Shaping a nanobody against a DUF3828 protein from Parashewanella

A phenylalanine at the end of a helix offers a broad, greasy ring for a binder to lean on. It belongs to our target, a DUF3828 domain-containing protein from Parashewanella, and the binder is a nanobody of 112 residues. All structures and outcomes here are computed predictions, and none has been tested by experiment.

The target sequence is: MRWISIFVVFLICACSPDKESTIFNPNNPEYAAYHFLKALYIDQSVTETQKFSGHDLKQLLKHYHIASAVQRHVLNLPLHDVQLEVQEIDIDFFRKMDGEVKIRMKMTGTRNDRPWFDTRLLAVNKENNKWLVTKIIFDQR

The starting nanobody is: EVQLVESGGGLVQAGGSLRLSCVASGITISNNYMAWYRQPPGNERDWVATITTGGEYYADSVKGRFTVSRDNAKNTLYLQMNSLEPEDTATYYCWDFDNNIWGQGTLVTVSS

Residues are numbered sequentially along each chain, without an antibody numbering scheme. The phenylalanine is the target's F24, and the binder's W47, T50 and Y57 gather around it. Farther along the site, the binder's Y33 and CDR3 loop meet the target's Y31, H35, K51, F52 and K130. Each variant is built on the best design so far, called the template, and compared with it.

Judge the variant with Y33P and F97L: does predicted binding drop? Yes, steeply, and the template stays. The binder's Y33, in CDR1, hydrogen-bonds to the target's H35 and rests against H35 and F52. Its F97, in CDR3, lies against the target's Y31, F52 and K130. The variant has no reliable placement on the target. Proline cannot supply the hydroxyl and leucine offers less flat surface, so either replacement could be responsible.

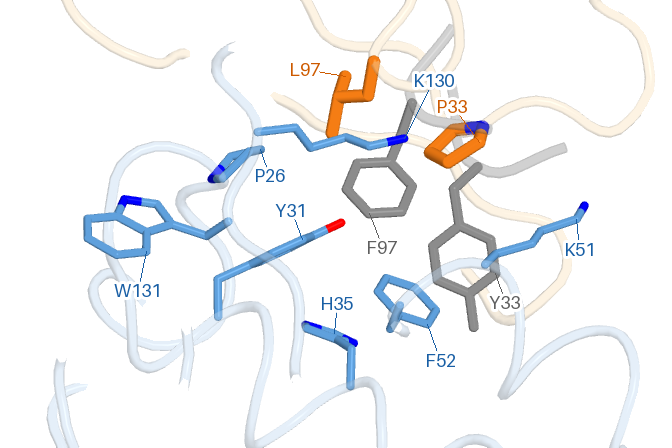
Y33P and F97L near the target's Y31, H35, F52 and K130, with old side chains in gray, new ones in orange and target residues in blue. Here and below, any dashes link polar atoms that lie close in one sampled model; the text follows the consensus of the predictions, so the two can differ.

Following N100Q, how does the binder compare with the template? It is predicted to bind far worse and is set aside. The binder's N100, in CDR3, hydrogen-bonds to the backbone of the target's N128 and lies against K130. Glutamine carries the same amide one carbon farther out, yet no dependable complex emerges. Reach probably matters here, since a backbone partner has little freedom to accommodate a longer side chain.

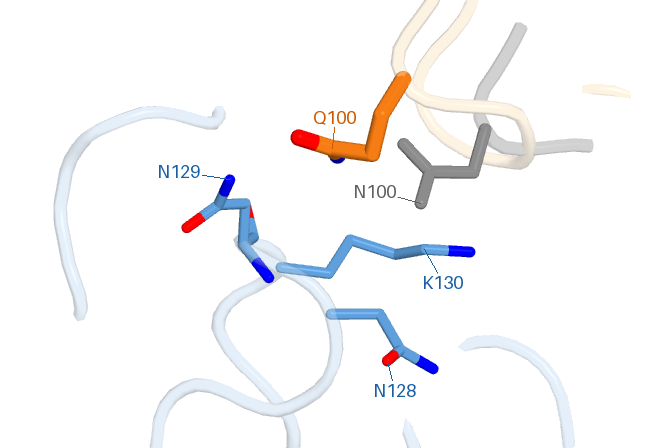
N100Q beside the target's N128, N129 and K130.

Should Y57H and F97Q go into the next round? Yes; together they greatly boost predicted binding, and this variant becomes the template. In CDR2, H57 keeps the contact that tyrosine made with the target's F24. In CDR3, Q97 gives up some of phenylalanine's packing but stays against the target's Y31 and adds a hydrogen bond to it, while the backbone bond to K130 survives. An amide may suit this spot because it can engage both the ring and the polar end of a tyrosine. The pair shares the credit.

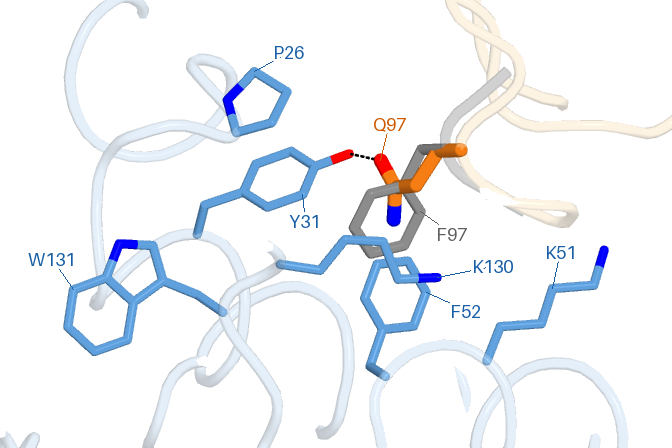
F97Q among the target's Y31, K51, F52 and K130.

Now judge N32D: does modelled binding drop? No, it climbs, and D32 joins the template. This CDR1 position has no lasting contact with the target as either asparagine or aspartate, so the changes appear elsewhere. The binder's framework residue Y37 trades its contacts with the target's N27 for packing on P26, its T52 settles against F24, and its Q97 gains a hydrogen bond to the backbone of K51. The new charge may subtly reseat the binder, though the contacts do not show how.

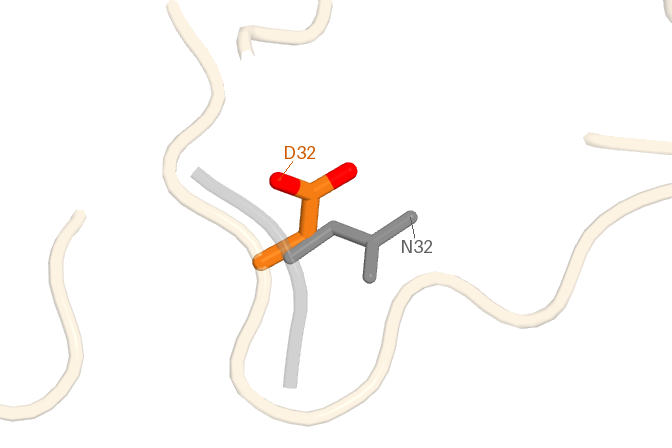
N32D on the binder, with no target residue near enough to be drawn.

With T50G and Q97T, how does the binder compare? It is expected to bind much worse, so neither is kept. The binder's T50, in CDR2, hydrogen-bonds to the backbone of the target's F24, which glycine has no side chain to do. Threonine at 97 is polar but probably too short to bridge the target's Y31 and K51 as glutamine does. No convincing arrangement is found, and the two losses cannot be separated.

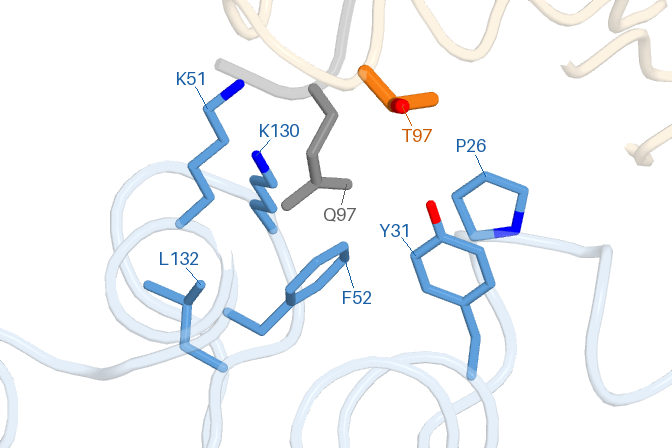
Q97T near the target's Y31, K51, F52 and K130.

Do Y33F and H57Y belong in the next round? No; they undermine predicted binding, and the template stands. The binder's F33 still lies against the target's Y31, H35 and F52, but without a hydroxyl it loses the hydrogen bond to H35. In the current template, H57 touches and hydrogen-bonds to the target's E20 as well as meeting F24, whereas tyrosine keeps only F24. Both rings remain in contact and both lose a polar partner, which plausibly explains the decline.

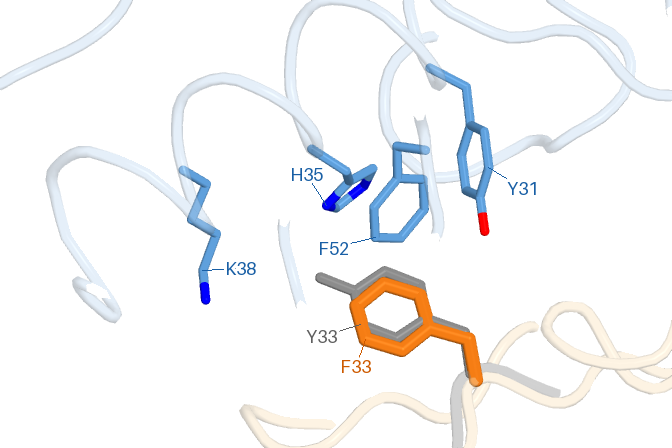
Y33F beside the target's Y31, H35, K38 and F52.

Consider T50V with D98N: does computed binding fall? Yes, sharply, and both are discarded. Valine has nearly the shape of the binder's T50 but lacks the hydroxyl for bonding to the backbone of the target's F24. Asparagine resembles the binder's D98, in CDR3, but lacks the charge for its salt bridge with the target's K51. The variant finds no trustworthy fit, which suggests that shape alone is insufficient at one or both positions.

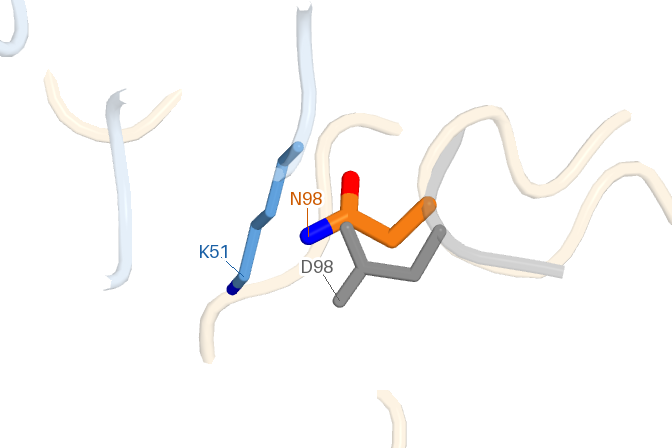
D98N beside the target's K51, with the variant overlaid on the template's pose.

After H57L and D98S, how does the binder fare against the template? It is predicted to bind far worse and is dropped. It also sits differently on the target. The binder's L57 now touches the target's F94 in place of E20 and F24, while the backbone of its S98 hydrogen-bonds to K126, with the K51 salt bridge gone. These new contacts come with a poorer result, so they are best read as signs of a displaced binder.

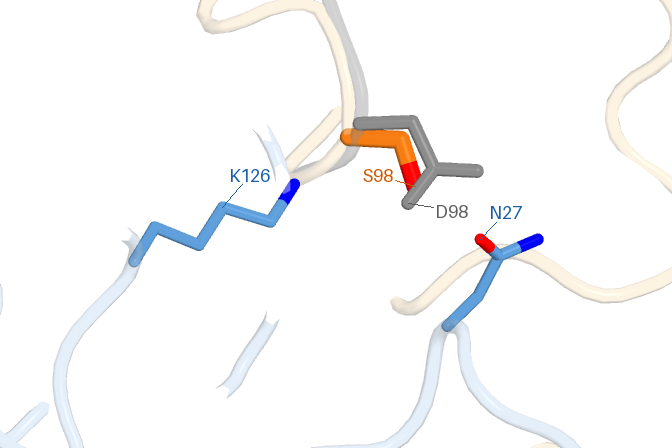
D98S near the target's N27 and K126, with the template overlaid on the variant's pose.

Should Q97G be carried forward? No; it severely weakens predicted binding. The binder's Q97 hydrogen-bonds to the target's Y31 and the backbone of K51, and packs against Y31 and F52. Glycine could in principle keep the backbone bond to K130, yet the complex no longer takes a well-defined form. Because this replacement comes alone, it is good evidence that the side chain matters, although extra loop flexibility may also contribute.

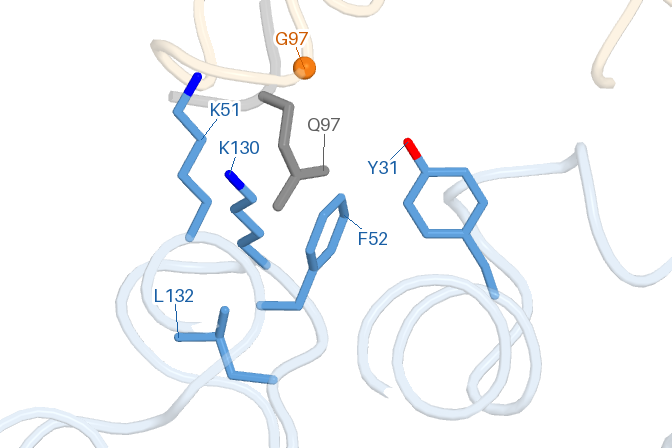
Q97G near the target's Y31, K51, F52 and K130.

Judge the variant with S30K and G55S: does predicted binding drop? No, it rises, and both enter the template. The binder's position 30, in CDR1, makes no persistent contact before or after. In CDR2, S55 just grazes the target's F24, where glycine had no regular contact. So faint a touch hardly explains the gain, and it is unclear which replacement helps.

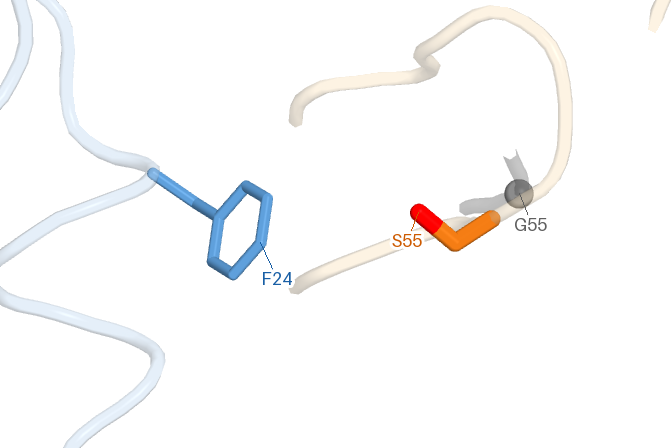
G55S beside the target's F24.

Following T50V and D98W, where does the binder stand? Its modelled binding is far below that of the template, which is retained. Valine again removes the hydroxyl from the binder's T50, which now packs on the target's F24 as well as bonding to its backbone. The binder's D98 rests against the target's K51, though without a salt bridge in this template, and tryptophan puts a bulky ring in its place. No credible complex results, and either the lost bond or crowding could be the cause.

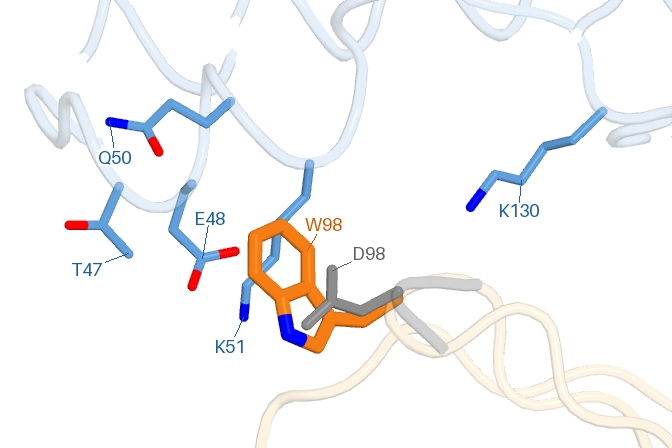
D98W near the target's E48, K51 and K130, with the variant overlaid on the template's pose.

Should T52N and D98T advance? No; together they badly erode predicted binding. The binder's T52, in CDR2, lies against the target's F24, and asparagine swaps its methyl-bearing side chain for a more polar one. Threonine at 98 removes the negative charge beside the target's K51. The binder's placement becomes uncertain. Every variant that replaces D98 has fared poorly, but each carries a second replacement, so the case for aspartate is only suggestive.

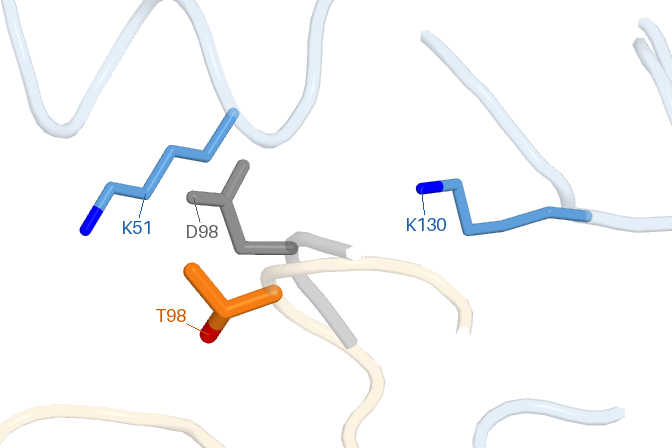
D98T near the target's K51 and K130, with the variant overlaid on the template's pose.

Take H57Y by itself: does computed binding drop? Yes, by a wide margin, and histidine stays. Tyrosine still meets the target's F24 but loses both the packing and the hydrogen bond with E20. Elsewhere, the binder's Y33 leaves the target's Y31, T52 leaves F24, and Q97 loses its bond to the backbone of K51. This variant isolates the value of histidine, whose compact ring probably serves E20 and F24 at once while letting the rest of the binder sit properly.

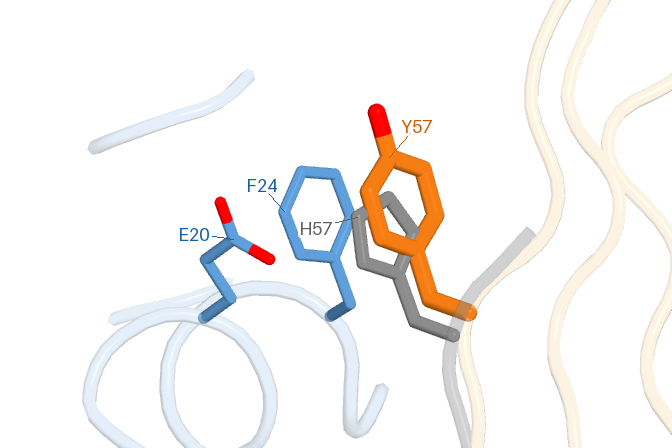
H57Y beside the target's E20 and F24.

With S55M and H57F, how does the binder compare? It is expected to bind much worse, and neither replacement is adopted. The binder's M55, despite its length, makes no consistent contact with the target. F57 keeps the target's F24 but has no donor for E20. The binder also loses the packing of Y33 on Y31, W47 on S21 and T52 on F24. The resemblance to H57Y points toward position 57, though methionine may add to the loss.

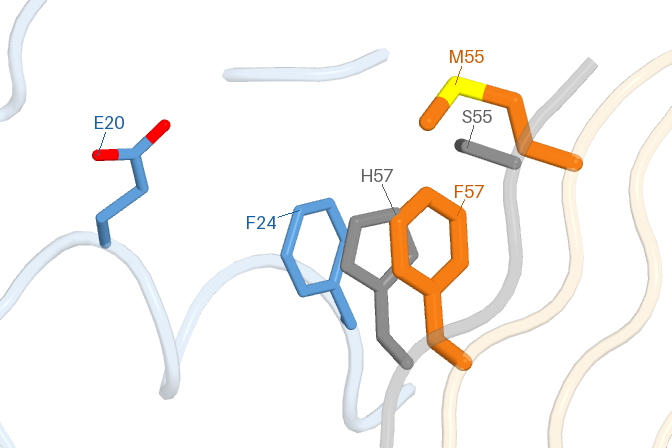
S55M and H57F near the target's E20 and F24.

Should Y33Q and H57I go forward? No; they greatly reduce predicted binding, and the template is unchanged. Glutamine can form hydrogen bonds but lacks the broad ring that the binder's Y33 lays against the target's Y31, H35 and F52. Isoleucine is greasy enough for the target's F24 but cannot hydrogen-bond to E20. With no firm placement for the variant, the likely reading is that one or both positions need packing and polarity together.

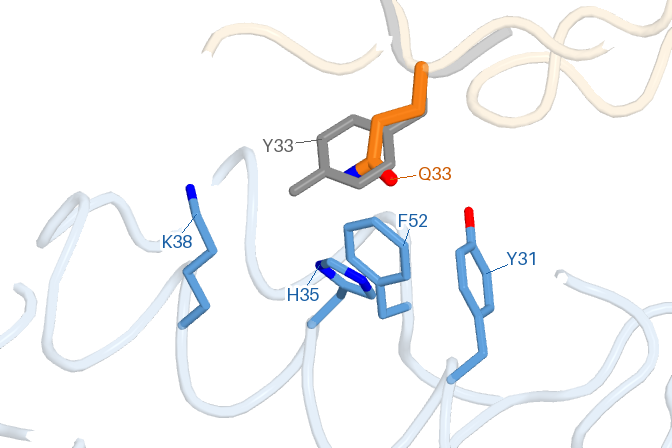
Y33Q near the target's Y31, H35 and F52, with the variant overlaid on the template's pose.

The best design overall carries S30K, N32D, G55S, Y57H and F97Q. It is predicted to bind far better than the starting nanobody, with a confidently modelled interface.

Its sequence is: EVQLVESGGGLVQAGGSLRLSCVASGITIKNDYMAWYRQPPGNERDWVATITTGSEHYADSVKGRFTVSRDNAKNTLYLQMNSLEPEDTATYYCWDQDNNIWGQGTLVTVSS

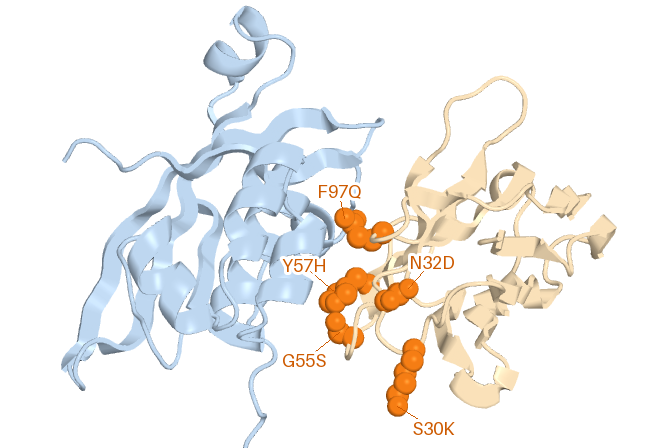
The whole final complex, with the target in pale blue, the binder in pale orange and side chains that differ from the start as orange spheres.

What does this target want from a binder? Around the target's F24, the predictions favor histidine at binder position 57, which also bonds to E20, and threonines at 50 and 52, the former bonding to F24's backbone. Across the target's Y31, H35 and F52, they favor tyrosine at 33 and glutamine at 97. They favor the short amide of N100 at the target's N128 and, less certainly, aspartate at 98 beside K51. The binder's W47, Y37 and W95 all pack on the target's P26, though no variant tests them. At the margins, D32 and the pairing of K30 with S55 are favored for reasons the contacts leave open.

The predictions argue against tyrosine or purely hydrophobic side chains at 57, a stripped-down side chain at 97 and a longer amide at 100. On evidence from paired replacements only, they also discourage removing the hydroxyls at 33 and 50 or the charge at 98. The recurring preference is for a side chain that packs against the target and has just the reach to make a hydrogen bond as well.